# Shaping a nanobody against a nuclear transport factor 2 family protein

## The starting design

The starting design is a 126-residue nanobody modeled against a nuclear transport factor 2 family protein from Hyphomicrobiales. All structures here are computed, so every effect on binding is a prediction rather than a measurement.

Target sequence: MAKMDMDGLWMVERAFWLDGVEAYEANLHDEAVMVFPGLGILDREAIIDSIRHAPRWTQLEMSDQRAITAGTTAVLAYAAEGRREGAEPYRARCISTYVKRPEGWRMISHQQTPV

Starting nanobody: QVQLVESGGGLVQAGDSLRLSCAASGRTSGRYPMGWFRQALGKEREFVAVISWKGDNTYYTDSVKGRFTISRDNAKNTVYLQMNSLKPEDTAVYYCARIYLRMGFDVTSPDDVEYWGQGTQVTVSS

Computed backbone of the complex, before any changes:
Amino acid sequence: MAKMDMDGLWMVERAFWLDGVEAYEANLHDEAVMVFPGLGILDREAIIDSIRHAPRWTQLEMSDQRAITAGTTAVLAYAAEGRREGAEPYRARCISTYVKRPEGWRMISHQQTPV
Amino acid sequence: QVQLVESGGGLVQAGDSLRLSCAASGRTSGRYPMGWFRQALGKEREFVAVISWKGDNTYYTDSVKGRFTISRDNAKNTVYLQMNSLKPEDTAVYYCARIYLRMGFDVTSPDDVEYWGQGTQVTVSS
Repeated sequence: MAKMDMDGLWMVERAFWLDGVEAYEANLHDEAVMVFPGLGILDREAIIDSIRHAPRWTQLEMSDQRAITAGTTAVLAYAAEGRREGAEPYRARCISTYVKRPEGWRMISHQQTPV
Repeated sequence: QVQLVESGGGLVQAGDSLRLSCAASGRTSGRYPMGWFRQALGKEREFVAVISWKGDNTYYTDSVKGRFTISRDNAKNTVYLQMNSLKPEDTAVYYCARIYLRMGFDVTSPDDVEYWGQGTQVTVSS
């Protein structure tokens, strides 16, 4: 049960990188925040508006994955390497926090530290 | 569908100031970061500055920190670059950029630029 929930959360984390705005609309908590390098803290509305037309990452490698659960809270930490056609890879260490809602898990925060 | 038009470039002497403007027209809805890049003759286009949609977060390349200030007026769909204490090495074509925001983006990379302006020349004589 707990292991299957964690595998599902890793799939959702990948979807935030690889899928379109629909993944954000489905999986972001109403009060979610993200911290991006050089842009500070964005709330859900700003995240969704900005992502809506963004091109997809074509590849994502995740490594050094750690997952911690505490009741209805789960934290994913990992190293990411994202690739897009014609560009140098993007590398960062990332952390995401999910909370369990009646309708399912929702991401409430995300942060990246570029390497 | 979106057009970005820079203005305010010109020829100045070292130590002078210039203010660049970038007016956006067309389909300007949405909350996008905006930035400035520059390209000196014979060099690759490089990041200068970026500003968040709300204007509350800015980031600069090291060589312009303390001298350049990026700002925006969302009611006018306009982004500005105030350039103080100009140096000959600031000579370049300056490009306005509208930037995609996505999970895992590099704010300094031209690969995250959705729309470029046509550029405005800034020349700083010694």

Residues are numbered sequentially along each chain, without an antibody numbering scheme.

The nanobody's CDR3 loop makes most of the contacts. Its Tyr100, Leu101 and Arg102 lie along the target's Ser50 to Trp57 stretch, Met103 reaches the target's Phe16, Trp17 and His110, and Phe105 rests on the target's Phe36 and Leu39. In CDR1, Arg31 forms salt bridges with the target's Glu45 and Asp49, while CDR2 touches the target around Leu39.

Each design is built from, and compared with, the best one so far, called the reference.

## R102Y

The R102Y variant is predicted to lose affinity for the target. Arg102 in CDR3 packs against the target's Pro55 and Trp57 and hydrogen bonds to the Pro55 backbone, although it sits near the like-charged Arg84. Tyrosine removes that charge, yet the model cannot place the variant reliably. A rigid ring may fit poorly where a flexible chain lay.

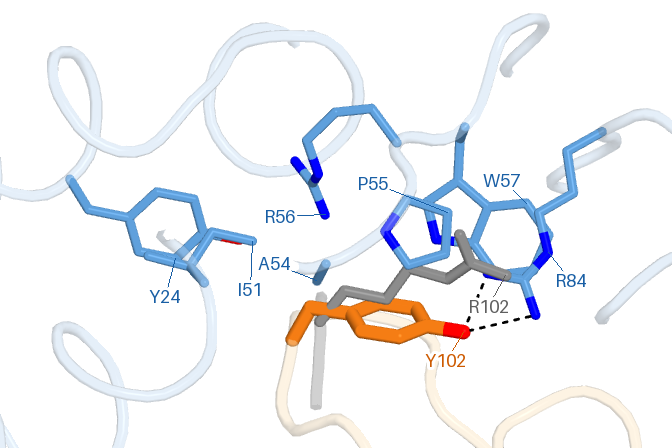
R102Y near the target's Pro55, Trp57 and Arg84, with the old side chain gray, the new one orange and target residues blue. The close-ups each come from a single predicted structure, whose polar contacts are dashed; a bond that most other predictions lack is treated as absent in the text.

## D106R

D106R renders the binder less potent in the prediction. Asp106 in CDR3 rests against the target's Tyr90, and with arginine the pose becomes uncertain. A longer, positive side chain may be unwelcome in the neighborhood of the target's Arg84.

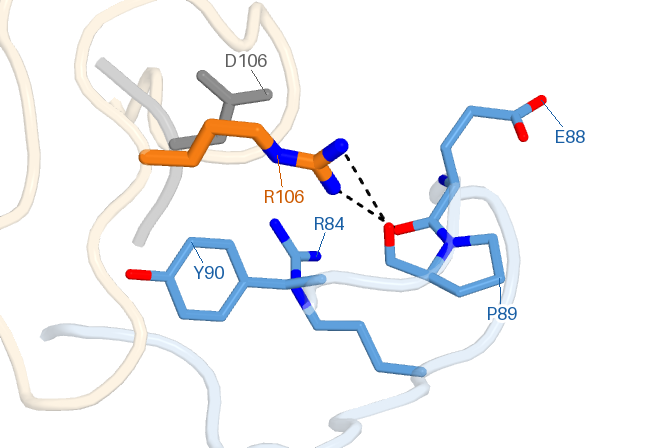
D106R beside the target's Arg84, Glu88, Pro89 and Tyr90.

## G104H

Per the model, binding after G104H moves downward. Gly104 in CDR3 only grazes the target's Trp17, Phe36, Trp57, Tyr90 and Gln112. The histidine variant has no dependable pose, suggesting that light contact here does not mean room for a ring.

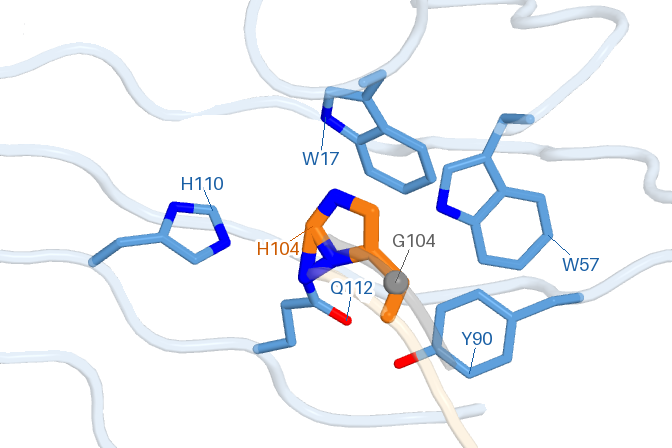
G104H among the target's Trp17, Trp57, Tyr90 and Gln112.

## L101V

The L101V variant is expected to gain affinity. Valine keeps leucine's packing against the target's Phe36, Leu42 and Ser50, and its backbone now hydrogen bonds to Ser50, while the binder's Arg31 loses its bond to that residue.

The binder's Tyr32, Arg102 and Met103 also gain packing against the target's Ser50, Ile51 and Met107, respectively. The shorter side chain plausibly lets CDR3 settle closer. This design becomes the reference.

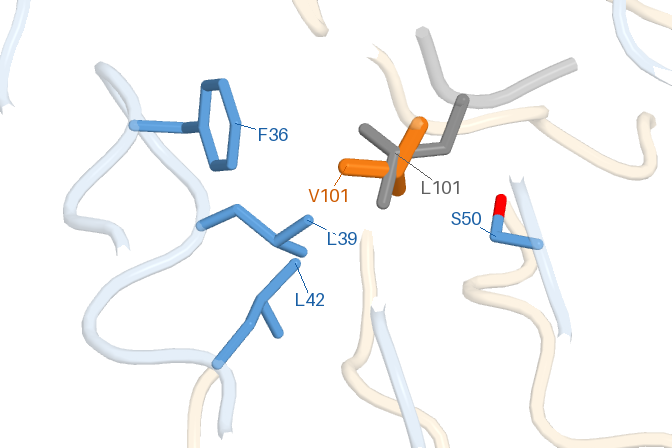
L101V with the target's Phe36, Leu39, Leu42 and Ser50.

## G104Y

G104Y renders the binder much less potent, as modeled. In the current reference, the Gly104 backbone hydrogen bonds to the target's Gln112. With tyrosine no convincing complex emerges, probably because the ring crowds this close approach.

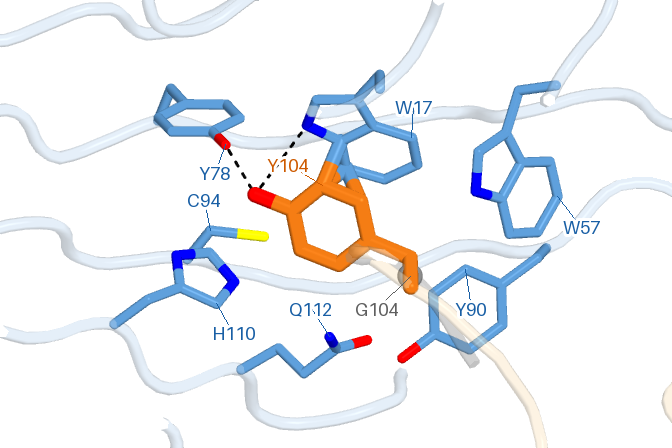
G104Y among the target's Trp17, Trp57, Tyr78, Tyr90 and Gln112.

## P33L/F105Y

Computed binding after P33L/F105Y moves sharply downward. Pro33 in CDR1 and Phe105 in CDR3 both touch the target's Leu39, and Phe105 also packs against Phe36, with a backbone hydrogen bond to Gln112. The variant cannot be positioned with confidence. Either the larger leucine or a hydroxyl on this nonpolar patch could be responsible.

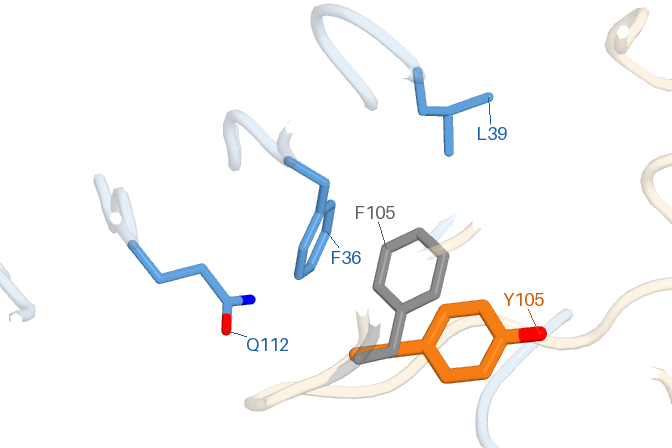
F105Y near the target's Phe36, Leu39 and Gln112.

## Y32F/S52N

The Y32F/S52N variant is predicted to gain affinity. In CDR1, Phe32 keeps tyrosine's packing against the target's Asp49 and Ser50 but gives up the hydrogen bond to the Asp49 backbone. In CDR2, Asn52 only brushes the target's Leu39, as serine did. These contacts do not explain the gain, and neither substitution can be credited alone. Both enter the reference.

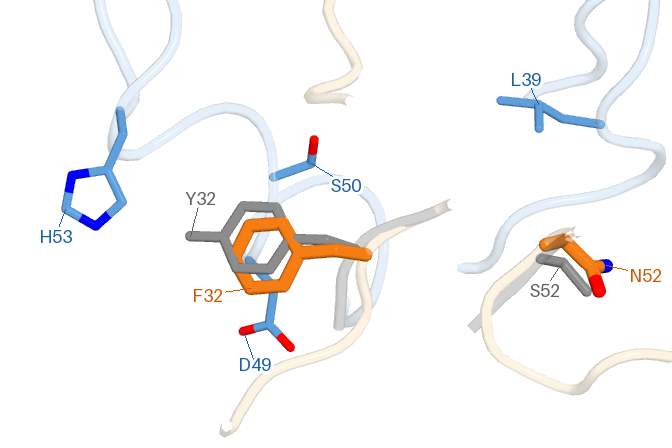
Y32F/S52N with the target's Leu39, Asp49, Ser50 and His53.

## R102M

R102M leaves the binder's predicted potency about the same. Methionine keeps the packing against the target's Ala54 and Trp57, trades Ile51 for Pro55, and removes the positive charge near Arg84. The binder's Asp111 gains hydrogen bonds to the target's Arg84 and Glu88, while Phe105 loses a backbone bond to the target's Tyr90.

A long, flexible chain seems to matter more here than its charge. The reference keeps Arg102.

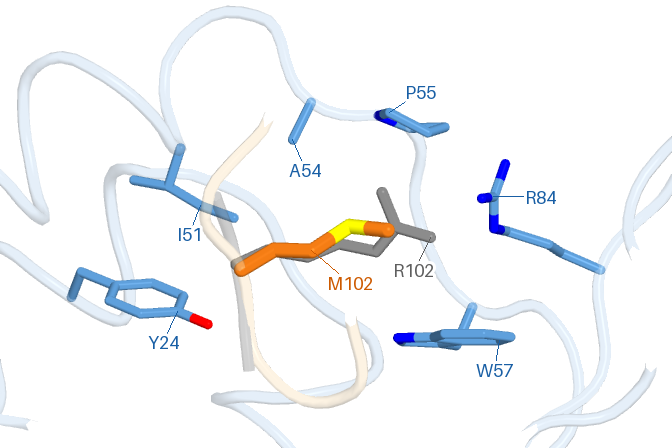
R102M near the target's Ile51, Ala54, Pro55, Trp57 and Arg84.

## F32Y/G104D

Per the model, binding after F32Y/G104D falls steeply. The design restores the binder's Tyr32 beside the target's Asp49 and Ser50, and puts a carboxylate where Gly104 bonds to the target's Gln112. No reliable pose results. Earlier references accommodated Tyr32, so a charge confined among aromatic residues is the likelier cause, though this pair does not isolate it.

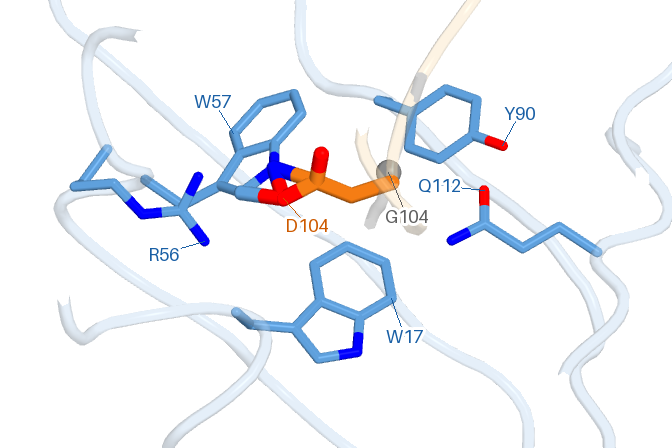
G104D among the target's Trp17, Arg56, Trp57, Tyr90 and Gln112.

## V101L/R102Y

The V101L/R102Y variant is expected to lose a great deal of affinity. It replaces Val101, which contacts the target's Phe36, Leu42 and Ser50, and Arg102, which lies against the target's Ile51, Ala54 and Trp57. The model finds no settled placement, consistent with the earlier single comparisons that favored valine and arginine.

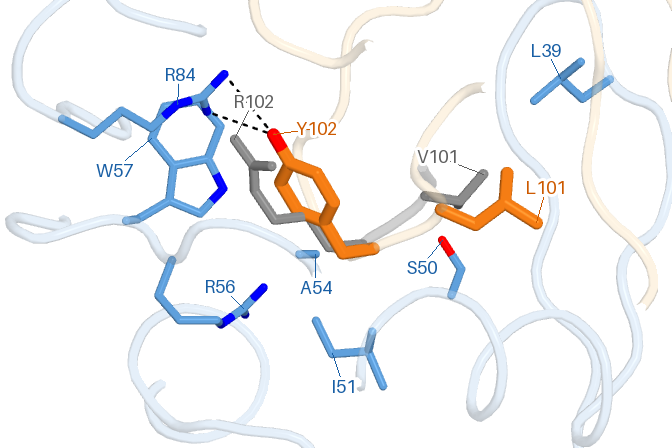
V101L/R102Y near the target's Leu39, Ser50, Ile51, Ala54 and Trp57.

## G104F

G104F renders the binder far less potent in the prediction. The pose, with Gly104's backbone bond to the target's Gln112, again becomes uncertain. Phenylalanine has neither a hydroxyl nor a charge, so the trouble is probably bulk, or the loss of a backbone shape that glycine adopts easily.

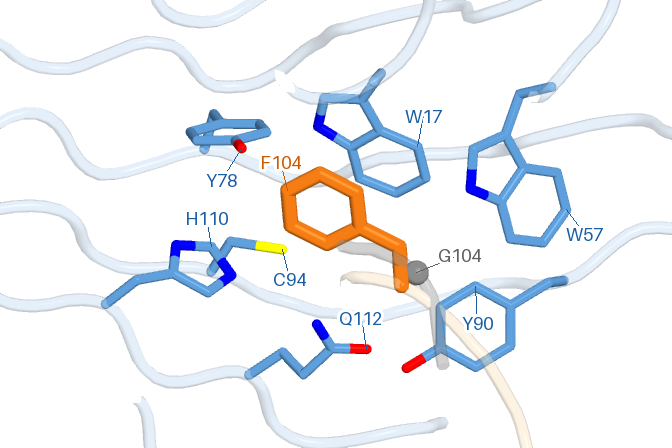
G104F among the target's Trp17, Trp57, Tyr78, Tyr90 and Gln112.

## V101Y

Modeled binding after V101Y moves downward. Tyrosine keeps valine's contacts with the target's Leu42 and Ser50, including the backbone hydrogen bond, but leaves Phe36 and reaches Leu39 and Ala46. The binder's Asn52 also gains packing against Leu39. The added contacts bring no benefit, and as with leucine, the site appears to prefer something more compact.

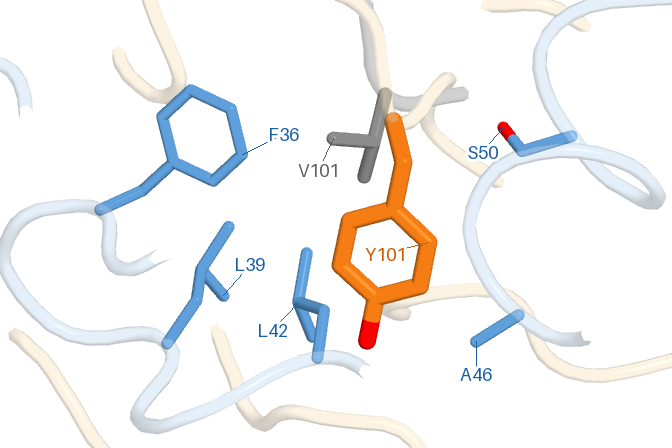
V101Y with the target's Phe36, Leu39, Leu42, Ala46 and Ser50.

## V50Y/F105S

The V50Y/F105S variant is predicted to lose much of its affinity. Val50 in CDR2 packs against the target's Leu39, while Phe105 covers the target's Phe36 and Leu39. The variant has no trustworthy pose. Tyrosine may crowd this patch and serine may leave it uncovered, but their effects cannot be separated.

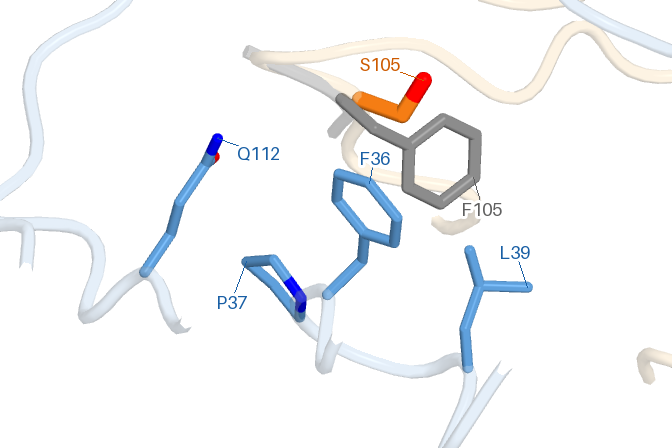
F105S near the target's Phe36, Pro37, Leu39 and Gln112.

## Y100D

Y100D renders the binder much less potent, by the model's estimate. Tyr100 in CDR3 lies against the target's Ala54 and Pro55, and with aspartate the binding arrangement is unresolved. These nonpolar neighbors probably offer a carboxylate little in return for the water it would shed.

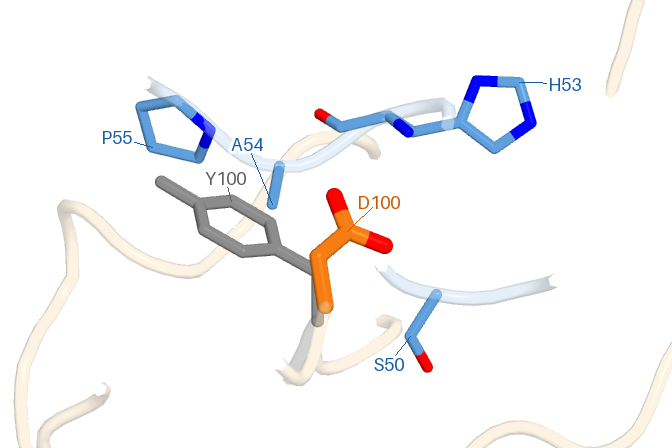
Y100D beside the target's Ser50, His53, Ala54 and Pro55.

## P33Y

Per the model, binding after P33Y drops sharply. Pro33 fits against the target's Leu39, and the tyrosine variant cannot be confidently placed. The large ring may overfill the space, or CDR1 may depend on proline's rigidity.

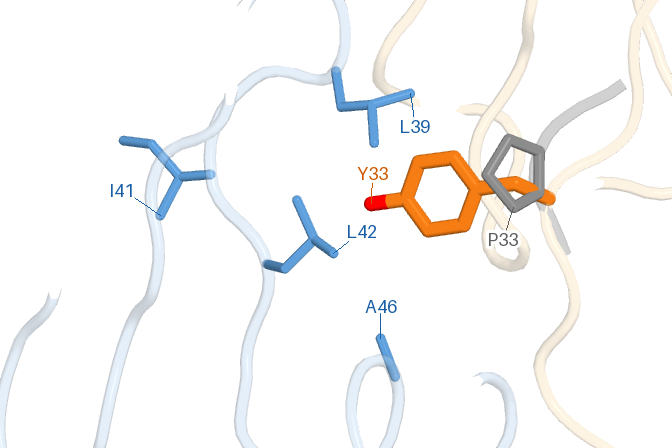
P33Y near the target's Leu39, Ile41, Leu42 and Ala46.

## Y100V

The Y100V variant is expected to gain substantial affinity. Where tyrosine lay against the target's Ala54 and Pro55, valine packs against Ser50, His53 and Ala54 at the end of a helix. The binder's Val101 gains contact with Leu39, Asp111 forms a salt bridge with Arg84, and Glu114 hydrogen bonds to His53.

In exchange, the binder loses Arg102's packing against Ile51, Met103's backbone bond to Tyr24 and Asp111's contact with Ala87. Since aspartate is also small, valine probably helps by being both compact and nonpolar. This design becomes the reference.

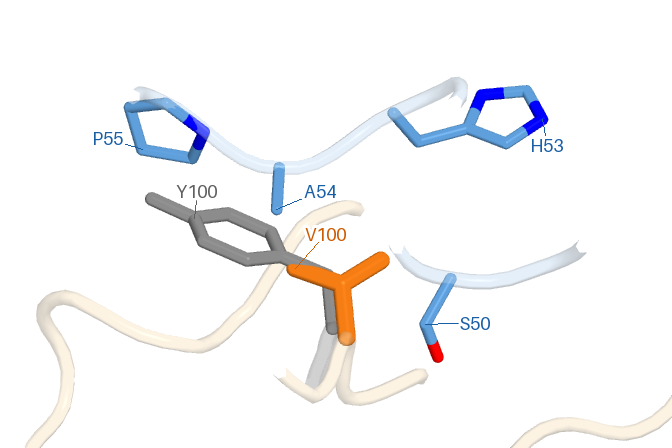
Y100V beside the target's Ser50, His53, Ala54 and Pro55.

## The resulting design

The best design overall carries Y32F/S52N/Y100V/L101V. It is predicted to bind far better than the starting nanobody, with a confidently modeled interface.

Final nanobody: QVQLVESGGGLVQAGDSLRLSCAASGRTSGRFPMGWFRQALGKEREFVAVINWKGDNTYYTDSVKGRFTISRDNAKNTVYLQMNSLKPEDTAVYYCARIVVRMGFDVTSPDDVEYWGQGTQVTVSS

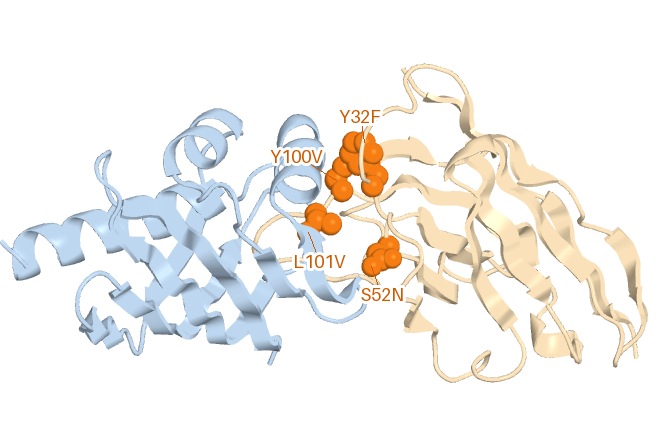
The whole final complex, with the target pale blue, the binder pale orange and the side chains that differ from the start as orange spheres.

## What this target wants from a binder

The predictions favor an interface carried by binder positions 100 to 105. Compact, nonpolar valines suit positions 100 and 101, against the target's Ser50 to Ala54 stretch and its Phe36, Leu39 and Leu42. Position 102 accepts a long, flexible arginine or methionine beside the target's Trp57, and position 104 favors glycine, its backbone bonded to the target's Gln112. Met103 and Phe105 supply hydrophobic packing, though the first was never varied and the second only in pairs.

Around this core, the favored design keeps Pro33 against the target's Leu39 and carries Phe32 and Asn52 together. Its Arg31, Asp111 and Glu114 make polar contacts with the target's Glu45, Arg84 and His53, respectively.

The predictions disfavor tyrosine at binder positions 33, 100, 101 and 102, aspartate at 100, arginine at 106, and every replacement tried for Gly104. Overall, they favor side chains that let the loop fit closely over those that add bulk.